Biochemist: The target is a thiolase family protein from a Candidatus Woesearchaeota archaeon.

Target sequence: MMVYIKGVGMTKFDVDQRNSYEMIYECVEEALANGNITLEDIDAIFISSMEMESNGERQRHAAPMLSSLFQKKIPIVNITAGCAGGGVALWNAIDFQKANGVNNILIVGFDKLVANISKNVTDEMFRGGERIYEQSEGMVFPAQNALVAQQYMMKYGVSSDDLALVALKNHENAFDNPKARFYGKKVTLDMIKKSPVVASPLRLFDCSIPCNGAGAVIISKDKTDVEVAGSGLNTSNLTSFERKDMTSWNSTITAAKNAYAQSGITANDVDIAEIHDAFTPVELISYEDLGFCNKGEGARLIREGVTKLNGKLPVNSSGGLKAKGHPISATGTSQIYELVLQLRKEAGKRQIDNIKYALAQNIGGAGSITSVHVLKKSS

Starting minibinder: MDYKEMKEYIRKVARENGLSEEETEEAVEVVILRIFRYVLKNPGATAEEIKAQIRKEVKQFKKEIEQ

Predicted structure:
């Protein structure tokens, strides 16, 4: 049984007063319109939100919101997987559709992480990352990724200038993305290089920005122009210290192998990718672990412009987590949103021509869980 | 009609129906969800149809809080 993308929708990723109801309504309305169907046509719902990982209070909020909004007697399944929540929810929904033969499934990832923060973009990035990650884990995410970055950079001769090139590319892409936090915001290499160190060697502009947002995907057994050709998921040890090689993420390697095998392709067939660039070195490591180049050669791809919008393998045409924003559970569904727009030639100024295979990589933690989805333009 | 416009119209109608400022904000919180559901089930609804539905739902909310 083949699985197709029926419709997609997402909110702008931003810092504002929107509540979760408003964000869910906005992205679902767009997805239903995009798919030319109505709420009455939805047979099951998969949701993900970071708030659902707290004690039962978060689960109560998500369930009442969806019950109040939809009032349908259908399965509503809550999925929690941290930053990978959107991708894992999609992975589950695909298997659910195949096993149960339901026609249309709605997947929604959403989070409201920041309510009151400065309108100044640089201050917002510093405050957002510092407040959320420090209060939850006390700089743990930046520190863990800084250790990975140190090992990766020393082992393979990668420089802070290489990391800055990743940030620059993703900000240049986000400039033309109306859904991105950094839409219309010019960020220069000089600004990136002069940004303060958060956790050596990572500078402020090496870190993605927490924000608010939601993304919706509707999958269908009815044929459309976009097929889910592969869906892979794998897990690894929770922390980097539990792994023998911090610079090689087995959760990505195995998830990608599974998605490629299901799709009948190799990494060389991928025409465009949305990669989980929570921190700039993760994008470089992912080039290698997804099979786009040999281990240790990720920096060559960014130096040579291979992954720029006009390069041979555009990566993060949306601006990625770095410049589009990272509203945690919405990230994975927003990756699908961008790739579907690209496959349908609806990406406007960001449009890449002649795309057949697109890949989305959604990671939780510092590589503890990864989903990989391969989308195919159907002929 | 975007949801910010819907919320403002709910406030207007709630005040016209004699609800206090506290009751008006409660009406916004409850009625907006009913309107979201209406729109998701009726994607072709015009702004005037949405406003008519808002008026209906505010009156219903008023009855509910009077019990």
């Amino acid at each position: 049984m083949m699985v197709y993308i029926k419709g997609v929708g997402m909110t702008k990723f931003d810092v504002d007063q929107r509540n979760s109801y408003e964000m869910i309504y906005e992205c679902v309305e767009e997805a239903l319109a995009n798919g030319n169907i109505t709420l009455e046509d939805i047979d099951a719902i998969f949701i993900s939100s970071m708030e659902m990982e707290s004690n039962g209070e978060r689960q109560r909020h998500a369930a009442p919101m969806l019950s109040s909004l939809f009032q349908k007697k259908i399965p509503i399944v809550n999925i929690t997987a941290g930053c990978a929540g959107g991708g894992v929810a999609l992975w589950n929904a695909i298997d659910f559709q195949k096993a149960n033969g339901v026609n249309n499934i709605l997947i929604v990832g959403f989070d409201k992480l920041v309510a009151n923060i400065s309108k100044n973009v640089t201050d917002e990035m510093f405050r957002g990352g510092e407040r959320i990650y420090e209060q939850s884990e006390g700089m743990v995410f930046p520190a863990q990724n800084a250790l990975v970055a140190q090992q990766y950079m020393m082992k393979y001769g990668v420089s802070s200038d290489d990391l800055a090139l990743v940030a620059l590319k993703n900000h240049e892409n986000a400039f033309d993305n109306p859904k991105a936090r950094f839409y219309g915001k010019k960020v220069t290499l000089d600004m990136i290089k002069k940004s303060p160190v958060v956790a050596s060697p990572l500078r402020l502009f090496d870190c993605s920005i927490p924000c608010n947002g939601a993304g919706a995907v509707i999958i269908s057994k009815d044929k459309t122009d976009v097929e889910v050709a592969g869906s892979g998921l794998n897990t690894s040890n929770l922390t980097s210290f539990e792994r023998k090689d911090m610079t090689s993420w087995n959760s990505t390697i195995t998830a990608a192998k599974n998605a490629y095998a299901q799709s009948g392709i190799t990494a060389n067939d991928v025409d465009i990718a949305e990669i989980h660039d929570a921190f700039t070195p993760v994008e470089l490591i992912s080039y290698e672990d997804l099979g786009f180049c040999n281990k240790g050669e990720g920096a060559r791809l960014i130096r040579e412009g291979v992954t720029k919008l006009n390069g041979k393998l555009p990566v993060n045409s949306s601006g990625g987590l770095k410049a589009k924003g990272h509203p945690i559970s919405a990230t994975g569904t927003s990756q699908i949103y961008e790739l579907v727009l690209q496959l349908r030639k609806e990406a406007g100024k960001r449009q890449i021509d002649n795309i057949k295979y697109a890949l989305a990589q959604n990671i939780g933690g510092a590589g503890s869980i990864t989903s990989v989805h391969v989308l195919k333009k159907s002929s | 009609m975007d949801y910010k416009e819907m919320k403002e119209y709910i406030r207007k109608v709630a005040r016209e129906n004699g609800l206090s400022e506290e009751e008006t904000e409660e009406a916004v919180e409850v009625v907006i969800l009913r309107i979201f559901r209406y729109v998701l089930k009726n994607p072709g609804a015009t702004a005037e149809e949405i406003k008519a539905q808002i008026r209906k739902e505010v009156k219903q909310f008023k009855k509910e809080i009077e019990q």

Structural biologist: Every structure and every effect on binding here comes from computation, not experiment.

Biochemist: Does M6->Q make this a weaker binder?

Structural biologist: Not weaker, just about equivalent in the prediction. In the binder's first helix, methionine only grazes target Y25, whereas glutamine's amide hydrogen-bonds to it. Binder L40 meanwhile loses contact with target L69, perhaps offsetting that bond. The starting design remains the incumbent.

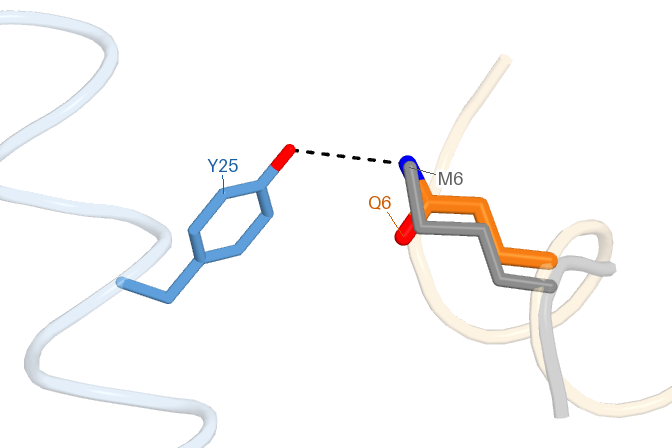
M6->Q beside target Y25, with the old side chain gray, the new one orange and target residues blue. Throughout, dashed lines are the polar contacts of just the one model drawn; the text goes by what most predictions agree on, which may be fewer bonds.

Biochemist: Any binding benefit from K41->Y?

Structural biologist: Yes, a predicted benefit. This lysine, in the second helix, lies against target L39 and E40 and forms a salt bridge with E40. Tyrosine gives up the bridge but keeps both neighbours, reaches target K72 and hydrogen-bonds to the backbone of target F70. Binder L40 also gains contact with F70. The longer reach of the ring and its hydroxyl seems worth more than the charge. This becomes the incumbent.

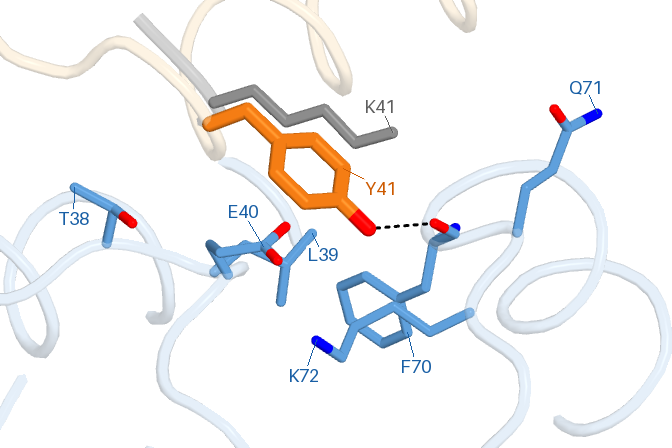
K41->Y with target L39, E40, F70 and K72.

Biochemist: Verdict on K7->A?

Structural biologist: Highly detrimental to predicted binding. The first-helix lysine pairs with target E22, and alanine has neither the length nor the charge to do so. The variant has no reliable bound arrangement, suggesting that this salt bridge helps position the binder. K7 stays.

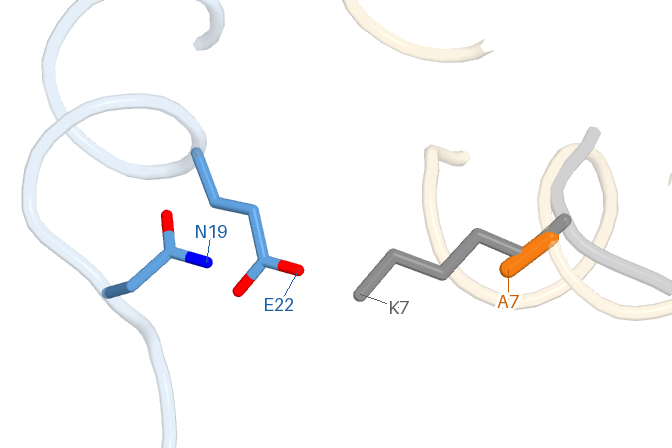
K7->A with target N19 and E22.

Biochemist: Will the target be bound less tightly after M6->Q/P43->K?

Structural biologist: No, more tightly, the prediction says. Q6 again hydrogen-bonds to target Y25. In the loop after the second helix, proline contacts only target T38, while the longer lysine also meets target N36 and hydrogen-bonds to its backbone. M6->Q was neutral earlier, which points toward the lysine, but P43->K is never tried alone. Both enter the incumbent.

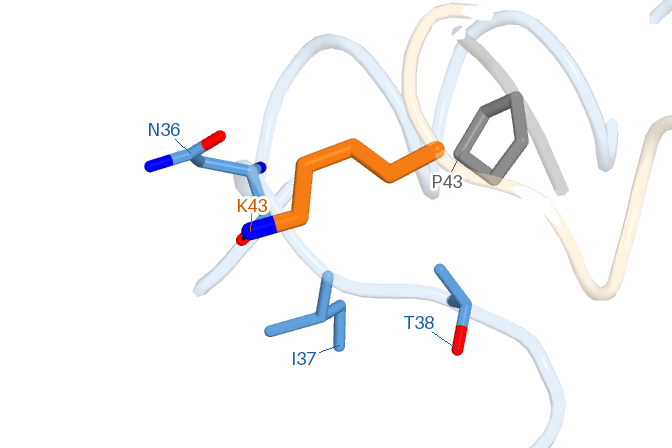
P43->K with target N36, I37 and T38.

Biochemist: Might Y38->F weaken binding?

Structural biologist: No, it is predicted to be about the same. Neither ring at this second-helix position keeps a steady contact with the target, so the hydroxyl probably matters little to the interface. Binder Y41 loses contact with target K72 at no evident cost. The incumbent keeps Y38.

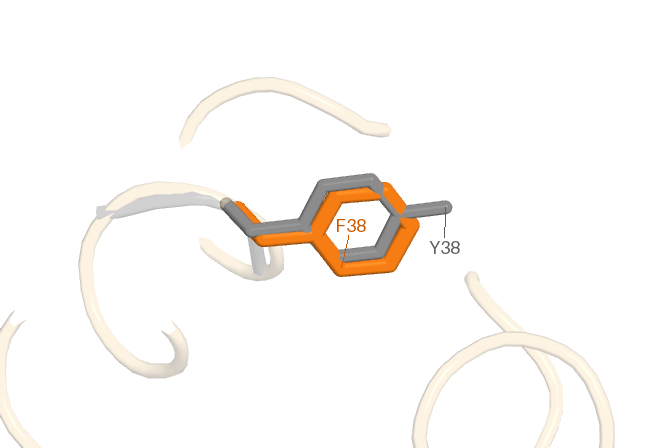
Y38->F, with no target residue close enough to be drawn.

Biochemist: Any benefit from Y3->W/L33->M?

Structural biologist: None. The pair is a predicted liability. In the first helix, Y3 rests on target E22 and Y25, but the bulkier tryptophan leaves both for target R18. In the second helix, methionine keeps the leucine's contact with target Y21 and trades L69 for Y25. This variant alone cannot apportion the blame, and neither substitution is kept.

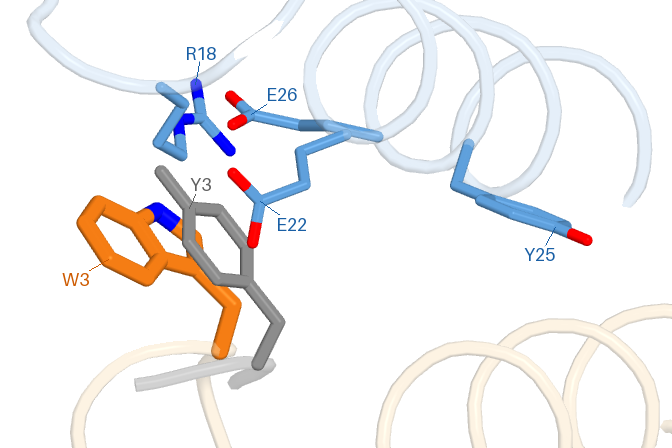
Y3->W with target R18, E22, Y25 and E26.

Biochemist: And the verdict on Y3->W by itself?

Structural biologist: Strongly detrimental, as modelled. Tryptophan again abandons target E22 and Y25 for R18. Binder L33 picks up Y25, but Q6 and V39 lose their hold on it, and K43 loses its bond to target N36. In this setting the larger ring seems to unsettle the wider interface, and L33->M apparently softened the damage. The incumbent stands.

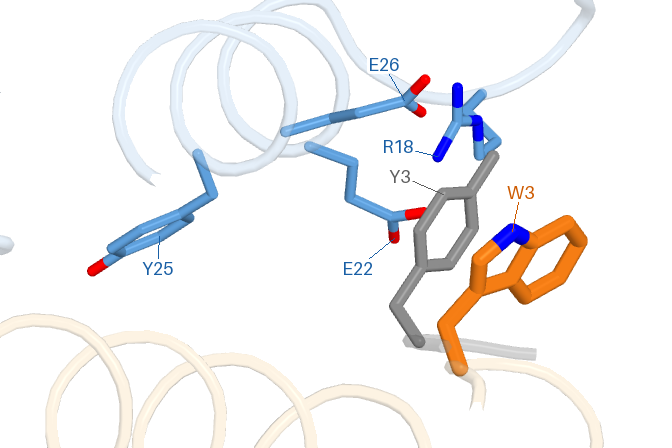
Y3->W alone, with target R18, E22, Y25 and E26.

Biochemist: Is the target held less tightly after L40->I/Y41->D?

Structural biologist: Yes, far less tightly by prediction. Binder L40, in the second helix, nestles among target Y25, V28, E29, L32, L39 and F70, and shares a backbone-to-backbone hydrogen bond with L39. Isoleucine branches closer to the backbone and may fit poorly. Aspartate removes Y41's ring and puts a negative charge near target E40. No dependable complex emerges, so either or both could be responsible. Both are dropped.

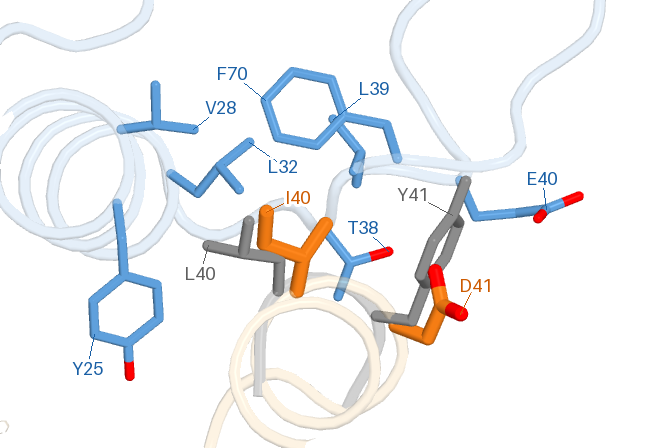
L40->I/Y41->D laid onto the incumbent's pose, with target Y25, V28, L32, L39, E40 and F70.

Biochemist: I wonder whether F36->R makes a weaker binder.

Structural biologist: Yes, a weaker one in the prediction. This second-helix phenylalanine lies across target Y21, E22 and Y25. Arginine keeps only Y25 and adds a salt bridge to target E29. Binder Y3 gains a hydrogen bond to E22, but Y3 and Q6 lose Y25, and L33 loses Y21. The new polar contacts apparently cannot replace the packing around a flat, nonpolar ring. F36 stays.

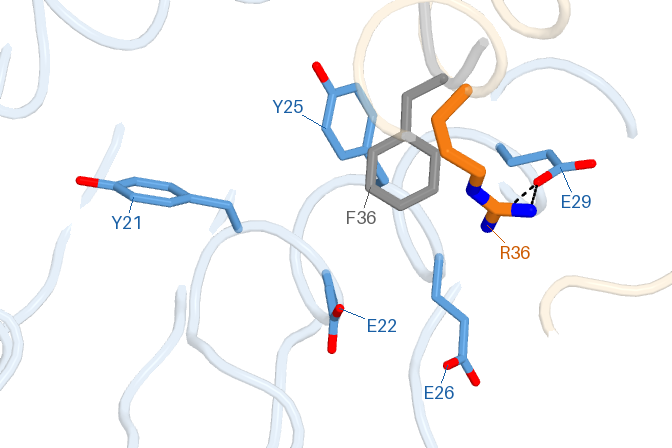
F36->R with target Y21, E22, Y25 and E29.

Biochemist: Does binding gain anything from Y3->F/L40->I?

Structural biologist: Nothing. It is a large predicted liability, with no trustworthy placement on the target. Phenylalanine removes the hydroxyl from the ring beside target E22 and Y25, while isoleucine reshapes the side chain in that mostly hydrophobic pocket. L40->I is common to two such collapses, which makes it a suspect, though it is never isolated. The incumbent is unchanged.

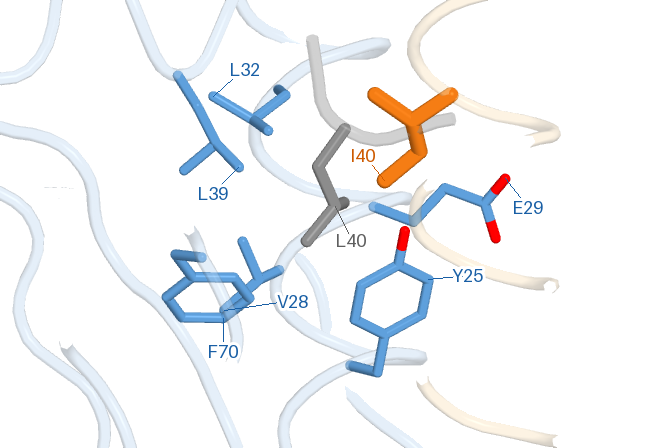
L40->I with target Y25, V28, E29, L32, L39 and F70.

Biochemist: Verdict on Y3->W/K43->I?

Structural biologist: Highly beneficial to predicted binding. Isoleucine gives up the lysine's contacts with target N36, keeps T38, and settles against E29, L32 and A33, a largely nonpolar surface suited to it. Tryptophan now reaches target R18 while retaining E22 and Y25, and hydrogen-bonds to E26. Binder Y41 loses target K72. Since Y3->W alone was very harmful, K43->I makes the difference, perhaps by seating the binder so that the larger ring fits. Whether tryptophan itself adds anything is unresolved. Both join the incumbent.

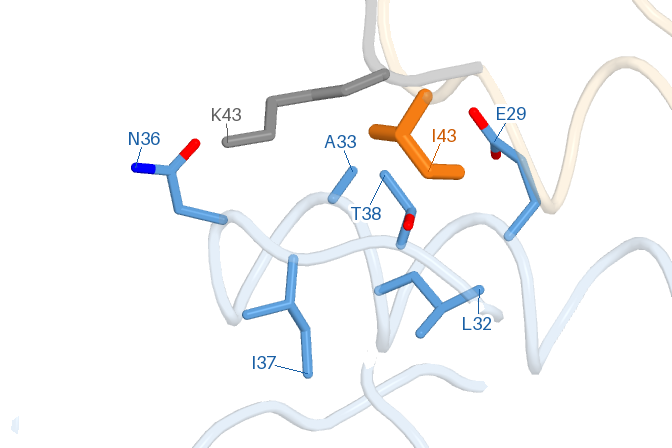
K43->I with target E29, L32, A33, N36 and T38.

Biochemist: Will the target be bound less tightly after Q6->S/L40->A?

Structural biologist: Yes, much less tightly, as computed. The shorter serine loses the hydrogen bond to target Y25. Alanine keeps its contact and backbone bond with target L39 but leaves the rest of the pocket. Binder W3 loses target E22, Y25 and E26, and new contacts from binder L33, R37 and V39 do not compensate. The vacated pocket is a plausible cause, but the substitutions are not separated. Neither is kept.

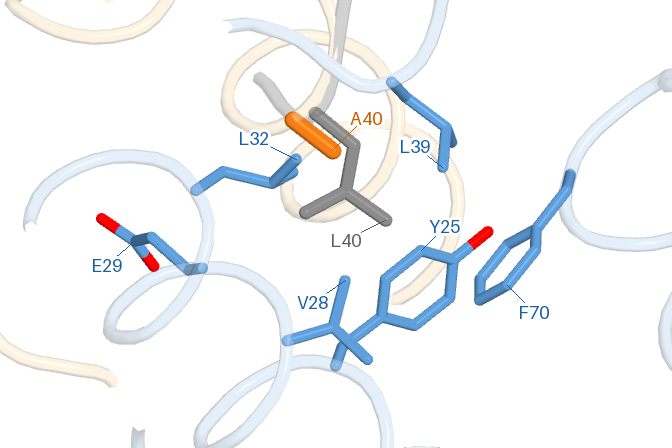
L40->A with target Y25, V28, E29, L32, L39 and F70.

Biochemist: Can you tell me whether Y41->T/I43->N weakens the binder?

Structural biologist: Yes, it is predicted to be far weaker. Threonine still meets target L39 and E40 but loses the bond to F70's backbone. Polar asparagine only skims the target from L32 to T38, where isoleucine sat snugly. Binder R37 also swaps its hydrogen bond to target L69's backbone for one to Q71. Both substitutions plausibly contribute, and the incumbent stays.

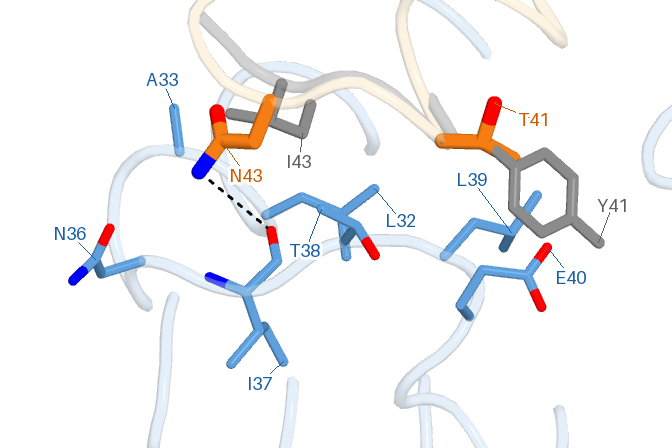
Y41->T/I43->N with target L32, A33, N36, T38, L39 and E40.

Biochemist: Any binding benefit from L40->R?

Structural biologist: None. It is a severe predicted liability, and no credible bound structure results. Arginine would put a long, charged side chain where leucine sits among target V28, L32, L39 and F70, and burying that charge is probably too costly. L40 stays.

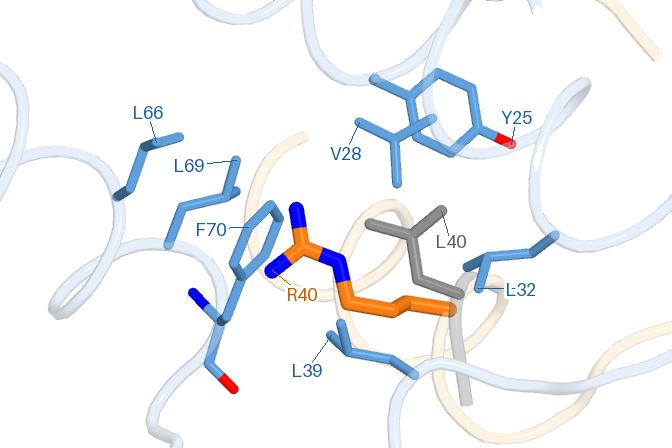
L40->R laid onto the incumbent's pose, with target Y25, V28, L32, L39 and F70.

Biochemist: Which design is best overall?

Structural biologist: The incumbent carrying Y3->W/M6->Q/K41->Y/P43->I. It has a confidently modelled interface and is predicted to bind far better than the start.

Final sequence: MDWKEQKEYIRKVARENGLSEEETEEAVEVVILRIFRYVLYNIGATAEEIKAQIRKEVKQFKKEIEQ

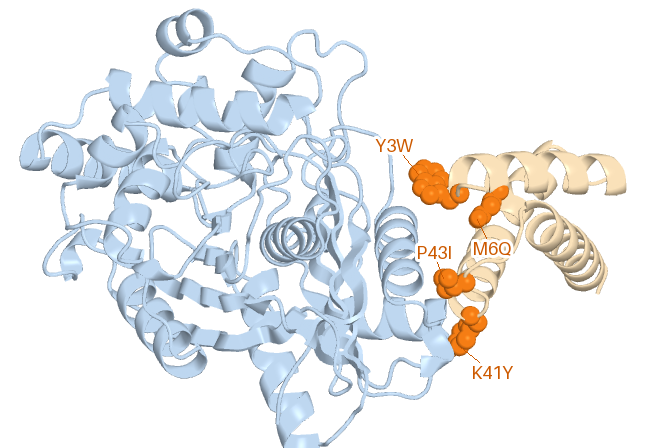
The final complex, with the target pale blue, the binder pale orange and side chains that differ from the start as orange spheres.

Biochemist: What does this target want from a binder?

Structural biologist: The predictions favor a nonpolar core on the binder's second helix: leucine at 40 in the pocket around target V28, L32 and L39, and an aromatic ring at 36 over target Y21 and Y25, supported by L33 and V39. Beside that core, they favor tyrosine at 41, reaching target F70's backbone, and hydrophobic isoleucine at 43, against target L32 and A33.

On the first helix, they favor a positive charge at 7 for target E22. Tryptophan at 3 fares well only alongside I43, while glutamine at 6 is neutral alone, as is removing the hydroxyl at 38. They disfavor arginine at 36 or 40 and alanine at 7. Variants that shrink or reshape L40, or put small polar residues at 41 and 43, also fare badly, though those substitutions appear only in pairs.